Student: The target is a cold-shock protein from Lamprocystis: MLTGTVKIWNADRGVGFIARDDGGHDVSVRFNALMTNGFKALTTGQRVRFLVERGERCPRADRVEPLM

The starting minibinder is: SKELLEGIKYWEKIFKKVAGKSPEEIVEILKENEPEARRNLYEIYLGVSEKDKETVLNELILLDNVENGTLTPDEFANIEKILGRFVKFALRQQ

Backbone model:
């Protein structure tokens, strides 16, 4: 799994981007990709662990979970 | 970058297709072009400065709302103006 930091998070729409620690391009993240018990919530600056889903349009984060 | 310029050209072309059309027609045009429109927005996102990336995210959200049928009444009624404002923003990135 990759690690990174949530950078632009729109809480009203549940969408944002993750800056990758490996220096790769930012990947989109949606609320439904979160792996949390009961609540799906991100904030700008949140440290995360994730997979990059290969898509036709643009890369998306999958199986997103908080670090710490 | 070449990808940024291509993305800007694409969105200028989209605006030419939608200009002067009804909100209903504009939504149909956006839906017909959604995969390519989204890909070109992502290229613009990558190419703009960090301070400008939120503006591009807001346009990606607008495309999500078009696809999902979740535009607010104000967004629907003003969709041509919203798209035009984005294209003016995009042209300034050249």
């Amino acid at each position: 799994m990759l690690t990174g930091t949530v950078k632009i998070w729109n809480a009203d729409r549940g969408v944002g981007f993750i800056a990758r620690d490996d220096g790769g391009h930012d990947v989109s993240v949606r609320f439904n990709a979160l792996m949390t018990n009961g609540f799906k919530a991100l904030t700008t600056g949140q440290r995360v662990r994730f997979l990059v889903e290969r898509g036709e349009r643009c890369p998306r984060a999958d199986r997103v979970e908080p670090l710490m | 970058s070449k990808e940024l310029l291509e993305g800007i050209k694409y969105w200028e072309k989209i605006f030419k297709k939608v200009a002067g059309k009804s909100p209903e027609e504009i939504v149909e045009i956006l839906k017909e072009n959604e995969p390519e429109a989204r890909r070109n927005l992502y290229e613009i996102y990558l190419g703009v400065s960090e301070k400008d990336k939120e503006t591009v995210l807001n346009e990606l959200i607008l495309l999500d709302n078009v696809e999902n049928g979740t535009l607010t009444p104000d967004e629907f009624a003003n969709i041509e103006k919203i798209l035009g404002r984005f294209v003016k923003f995009a042209l300034r990135q050249q």

How do they fit together?

Tutor: Every structure and binding effect here is a computed prediction, with no experimental measurement behind it. The binder lays helices 2 and 3 across the target's strands and loops. Binder Tyr42, Tyr45, Leu57 and Leu60 gather around target Phe17, and the hydrophobic patch extends to target Ile8 and Val15. Binder Glu50 and Asp64 form salt bridges with target Lys7 and Arg30, respectively.

Student: Binder Pro35, in helix 2, rests against target Arg57. Before I put Pro35→Phe on the order sheet, does it hurt binding?

Tutor: Yes, predicted binding suffers, so the start remains the current lead. The variant has no reliable placement on the target, which leaves the reason unclear.

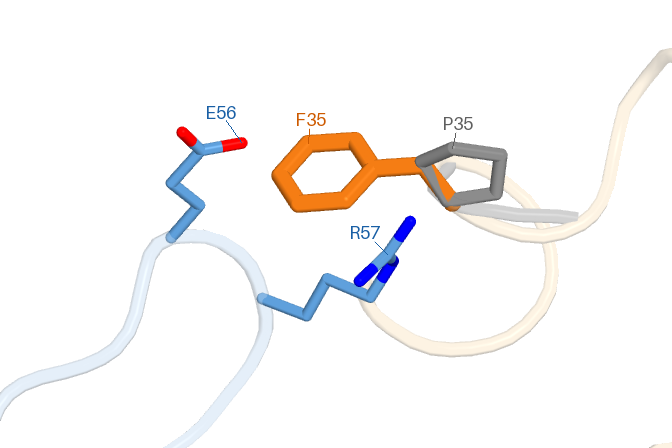
Pro35→Phe overlaid on the earlier pose near target Glu56 and Arg57, with the old side chain gray, the new one orange and target residues blue. Dashes in these pictures mark polar contacts in a single prediction; the text counts only contacts that most of the models share.

Student: Binder Leu57, in helix 3, touches target Ile8, Val15, Gly16 and Phe17. With Leu57→Arg, does the binder become less sticky?

Tutor: Yes, far less sticky in the prediction, and its position becomes uncertain. Burying a charge in that hydrophobic patch is probably costly.

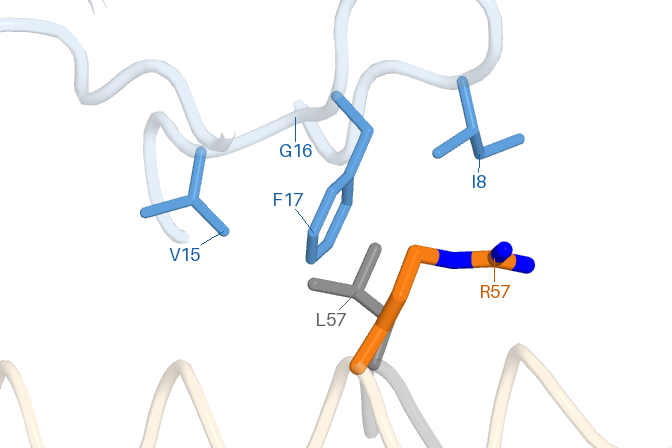
Leu57→Arg with target Ile8, Val15, Gly16 and Phe17.

Student: Binder Arg38, in helix 2, sits near another positive charge, target Arg30. How does Arg38→Tyr look for binding?

Tutor: Promising: predicted binding improves, and this becomes the current lead. Tyr38 lies against target Arg57 and Cys58. Binder Pro35 also reaches target Glu56, and binder Asp64 gains a salt bridge with target Arg57. The swap likely relieves repulsion while giving that loop a ring to rest on.

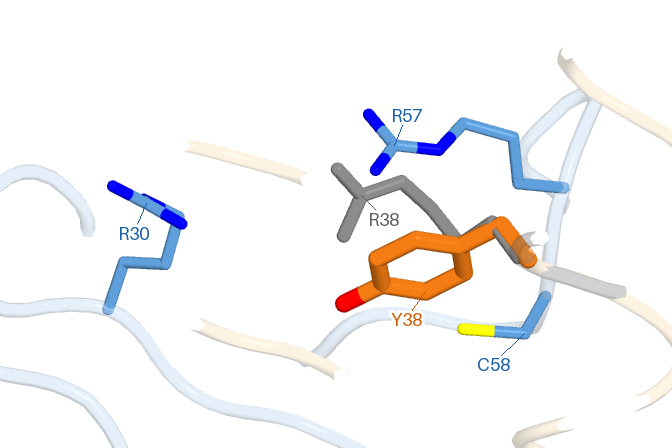
Arg38→Tyr with target Arg30, Arg57 and Cys58.

Student: In the current lead, Glu75 of helix 4 forms a salt bridge with target Arg13. If the binder carried Glu75→Arg, would binding get stronger?

Tutor: No, it is predicted to weaken greatly instead. No dependable arrangement emerges, but the swap plausibly turns attraction to Arg13 into repulsion.

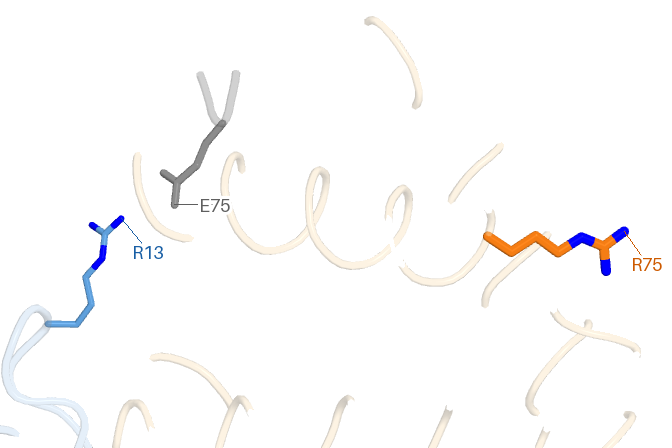
Glu75→Arg overlaid on the earlier pose, with target Arg13.

Student: Binder Leu46, in helix 2, contacts target His25. Assuming Leu46→Tyr were built, would it beat the current lead?

Tutor: Probably not; it is expected to fall far short. Its contacts can't be assigned with confidence. The space beside the His25 loop may suit leucine better than a long ring with a polar tip.

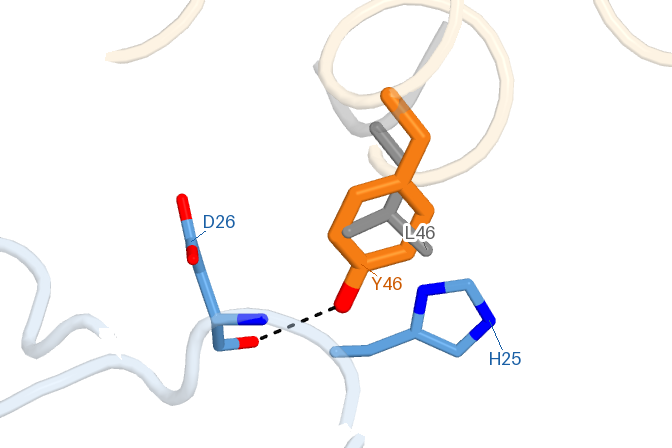
Leu46→Tyr with target His25 and Asp26.

Student: Binder Tyr42, in helix 2, nestles against target Phe17, Cys58 and Pro59 and hydrogen-bonds to the backbone of target Asp26. Before I order Tyr42→Trp, does it hurt binding?

Tutor: Yes, modelled binding suffers badly, with no trustworthy pose. Tryptophan is still aromatic, but it is bulkier and lacks the hydroxyl, so it probably can't reproduce both the fit and the hydrogen bond.

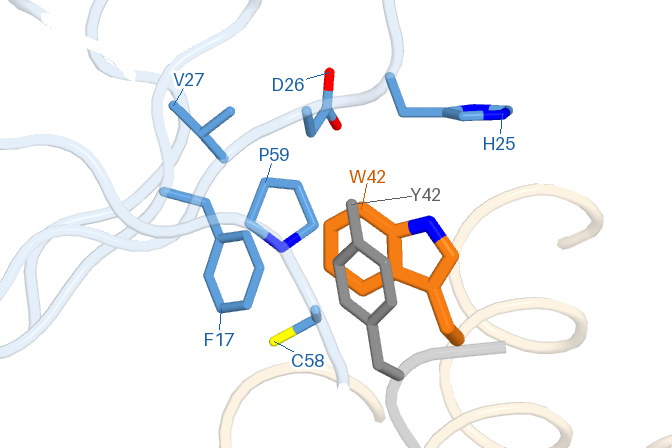
Tyr42→Trp with target Phe17, His25, Asp26, Val27, Cys58 and Pro59.

Student: Binder Arg39, also in helix 2, leans on target Arg57. Does Arg39→Trp make the binder less sticky?

Tutor: Yes, it is computed to be less sticky. Trp39 touches target Arg57, Cys58 and Pro59, and binder Glu34 now meets Arg57, while binder Pro35 loses target Glu56. The ring may shift how the helix meets this loop, so broader contact need not mean a better fit.

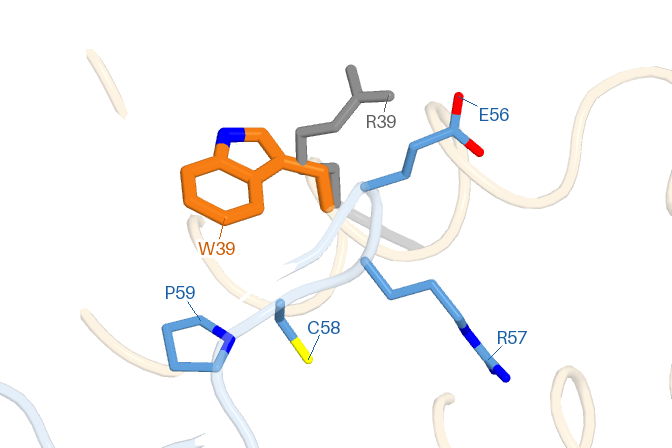
Arg39→Trp with target Glu56, Arg57, Cys58 and Pro59.

Student: In the current lead, Leu57 touches target Ile8, Val15 and Phe17. How does Leu57→Val look?

Tutor: Promising: computed binding improves, so Val57 joins Tyr38 in the current lead. Valine keeps Ile8 and Phe17 but gives up Val15, and binder Glu54 comes against Ile8. Binder Tyr38 loses target Cys58, and binder Asp64 loses its bridge to target Arg57. A smaller hydrophobic side chain may let helix 3 settle better, though the contacts alone don't explain the gain.

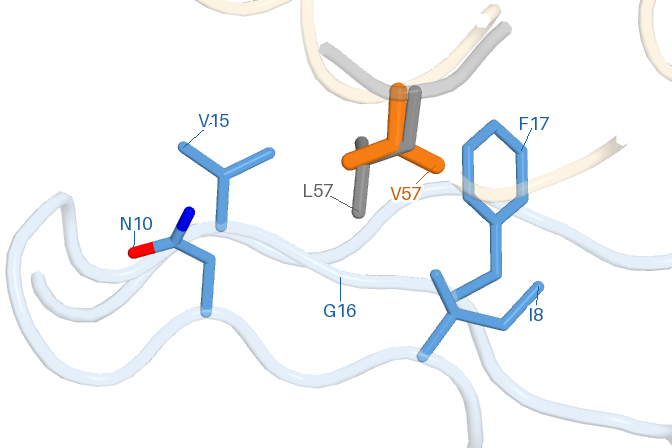
Leu57→Val with target Ile8, Asn10, Val15, Gly16 and Phe17.

Student: Binder Leu46 still sits against target His25. If the binder carried Leu46→Lys, would it bind more strongly?

Tutor: No, predicted binding weakens sharply, and the placement is unreliable. Since tyrosine also fares poorly, this spot seems to prefer a moderately sized, nonpolar side chain.

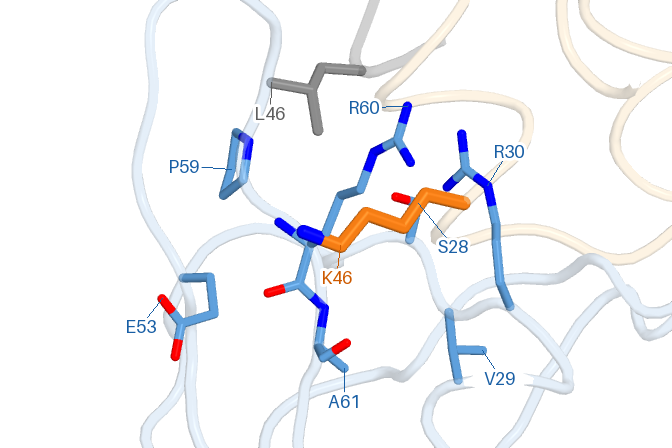
Leu46→Lys overlaid on the earlier pose, with target Ser28, Val29, Arg30, Glu53, Pro59, Arg60 and Ala61.

Student: Binder Glu75 now only grazes target Arg13. Assuming Glu75→Phe were built, would it beat the current lead?

Tutor: Probably not; it falls far short in the prediction, with no well-defined pose. So faint a contact hardly explains that. The negative charge may matter at a distance, near a target face rich in arginine.

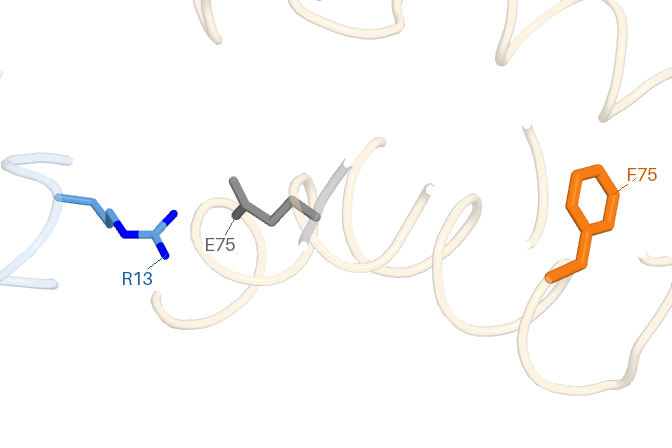
Glu75→Phe overlaid on the earlier pose, with target Arg13.

Student: Binder Glu50, in helix 3, bridges to target Lys7 but also lies near the negative target Asp26. Before I order Glu50→Asp, does it hurt binding?

Tutor: Yes, binding is predicted to suffer. Asp50 keeps the salt bridge and is no longer close to Asp26, but binder Glu54 loses target Ile8. Reaching Lys7 with a shorter side chain may pull the helix out of position.

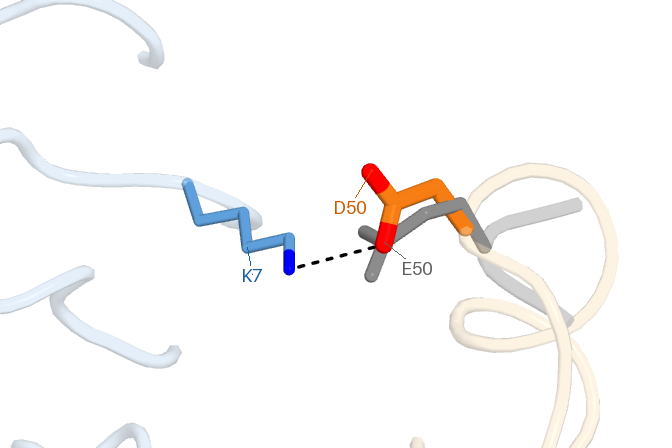
Glu50→Asp with target Lys7.

Student: Binder Arg39 now lies along target Glu56 and Arg57, hydrogen-bonding to the Glu56 backbone. With Arg39→Gln, is the binder less sticky?

Tutor: Yes, much less sticky, as modelled. Gln39 merely brushes target Arg57 and Cys58, and the hydrogen bond is gone. Taken with the tryptophan trial, this suggests that arginine's reach and charged tip suit the loop.

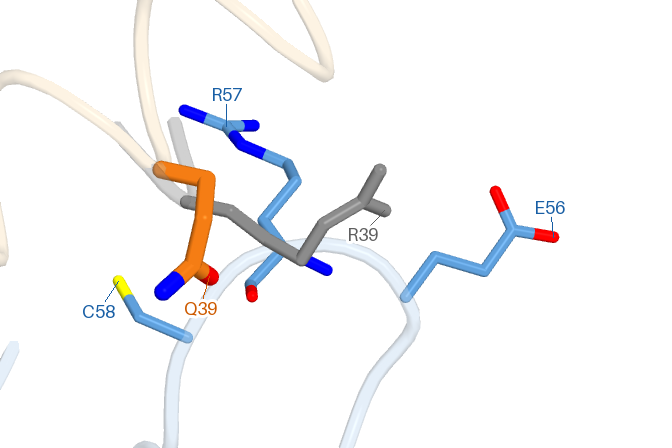
Arg39→Gln with target Glu56, Arg57 and Cys58.

Student: Binder Glu54, in helix 3, rests on target Ile8. How does Glu54→Trp look for binding?

Tutor: Very poor; predicted binding deteriorates steeply, and no pose is convincing. A hydrophobic neighbor might seem to invite tryptophan, but there may be too little room for it.

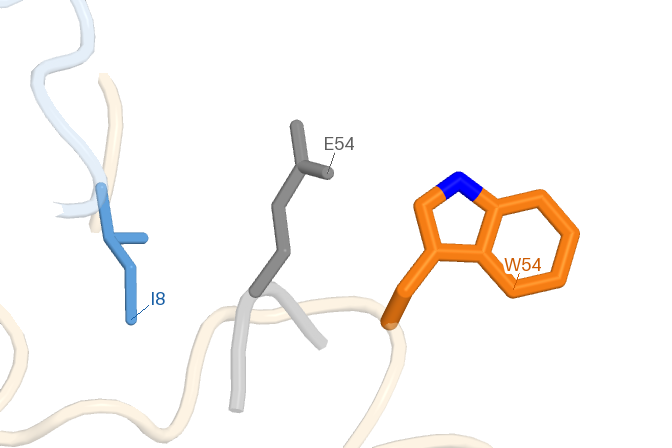
Glu54→Trp overlaid on the earlier pose, with target Ile8.

Student: Binder Leu60, in helix 3, presses against target Phe17. If the binder carried Leu60→Ala, would binding get stronger?

Tutor: No, it is expected to become far weaker. The new contacts are uncertain, but alanine is probably too short to cover Phe17, leaving a gap in the hydrophobic center.

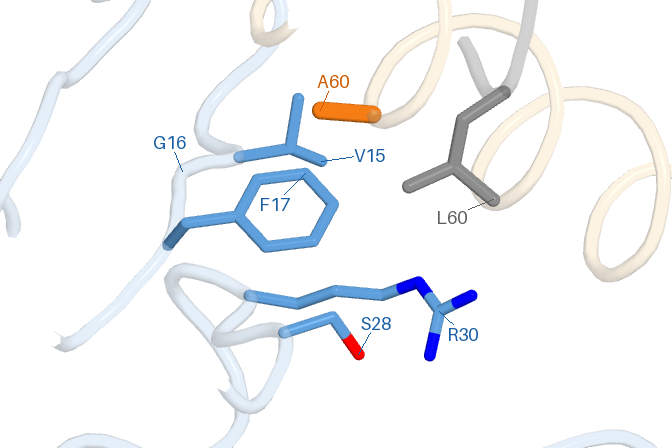
Leu60→Ala with target Val15, Gly16, Phe17, Ser28 and Arg30.

Student: Binder Pro35 now makes only light contact with target Glu56 and Arg57. Would Pro35→Gly, if built, beat the current lead?

Tutor: Probably not; it is predicted to fall far behind. Gly35 just skims Arg57. Binder Arg39 loses its hydrogen bond to the Glu56 backbone, and binder Glu67 loses a salt bridge with Arg57. Proline's rigidity may position these other residues, which would also fit the phenylalanine result.

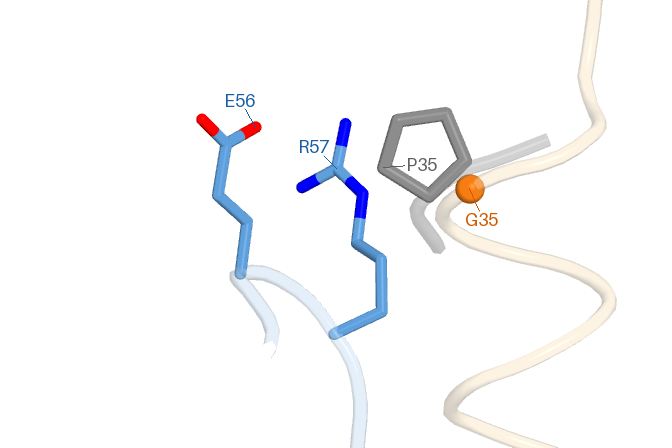
Pro35→Gly with target Glu56 and Arg57.

Student: Binder Glu75 still has its glancing contact with target Arg13. Before Glu75→Val goes on the order sheet, does it hurt binding?

Tutor: Yes, computed binding suffers heavily, and the pose is unresolved. Positive, aromatic and small branched replacements all do badly, pointing to the lost negative charge as a likely common cause.

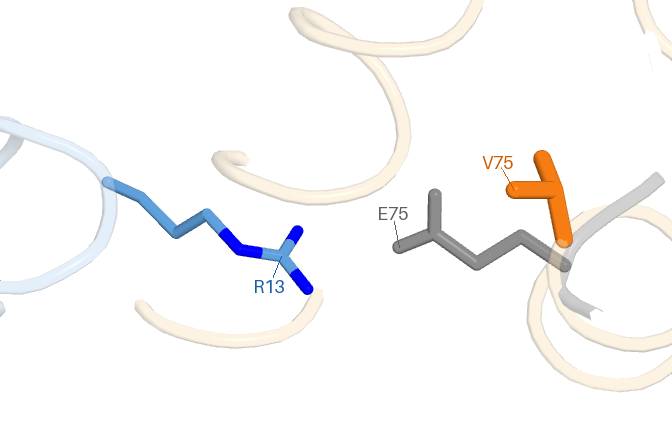
Glu75→Val overlaid on the earlier pose, with target Arg13.

Student: Binder Glu34, in helix 2, forms a salt bridge with target Arg57. With Glu34→Leu, does the binder become less sticky?

Tutor: No, it is predicted to become stickier, and the swap enters the current lead. Leu34 hardly reaches Arg57, so the contacts don't account for the gain. Perhaps the bridge is dispensable because binder Glu67 also pairs with that arginine.

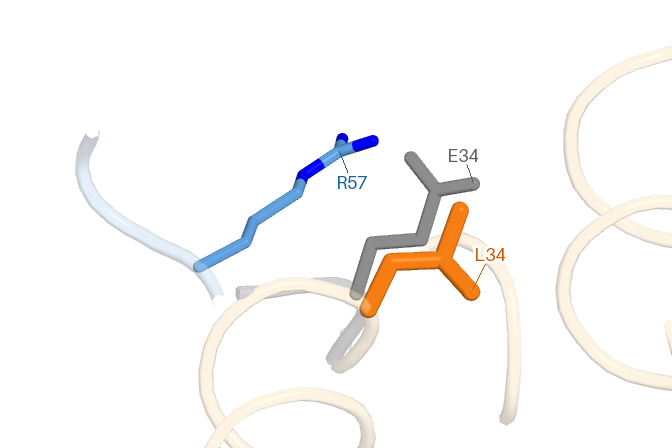
Glu34→Leu with target Arg57.

Student: Which design ranks best overall?

Tutor: The one carrying Glu34→Leu + Arg38→Tyr + Leu57→Val. It is predicted to bind far better than the start, and its interface is modelled with confidence.

Its sequence is: SKELLEGIKYWEKIFKKVAGKSPEEIVEILKENLPEAYRNLYEIYLGVSEKDKETVVNELILLDNVENGTLTPDEFANIEKILGRFVKFALRQQ

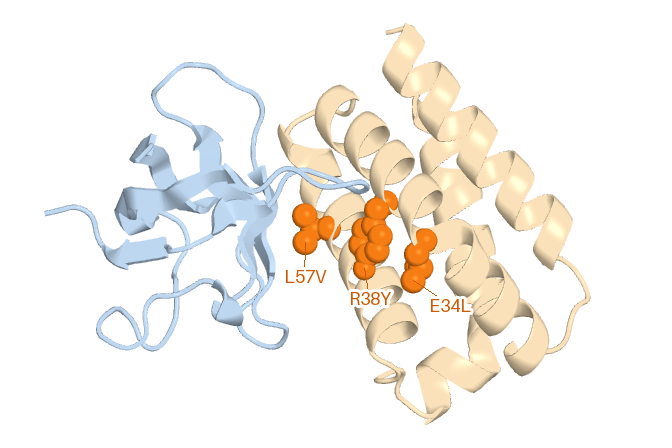
The whole final complex, with the target pale blue, the binder pale orange and the side chains that differ from the start as orange spheres.

Student: So what does this target want from a binder?

Tutor: The predictions favor a closely fitted hydrophobic cover over target Phe17 and Ile8. On the binder, that means tyrosine at 42 for its ring and hydrogen bond, a compact valine at 57, and leucine's reach at 60, with another leucine at 46 beside target His25. Binder Tyr45 and Ile61 complete the cover, though no trial tests them.

At the target's Glu56–Arg57 loop, they favor a rigid proline at binder position 35, tyrosine over arginine at 38, and arginine at 39 to reach the backbone. Leucine outranks glutamate at 34, so a salt bridge is not always worth keeping.

Elsewhere, the favored design faces the target's positive residues with acids. Binder Glu50 suits target Lys7 better than aspartate does, and binder Glu75, near target Arg13, beats every replacement tried. Binder Asp64 and Glu67, both untested, pair with target Arg30 and Arg57, respectively.

The predictions argue against positive charge at binder positions 38, 46, 57 and 75, against larger rings at 35, 39, 42, 46 and 54, and against trimming Pro35, Arg39 or Leu60.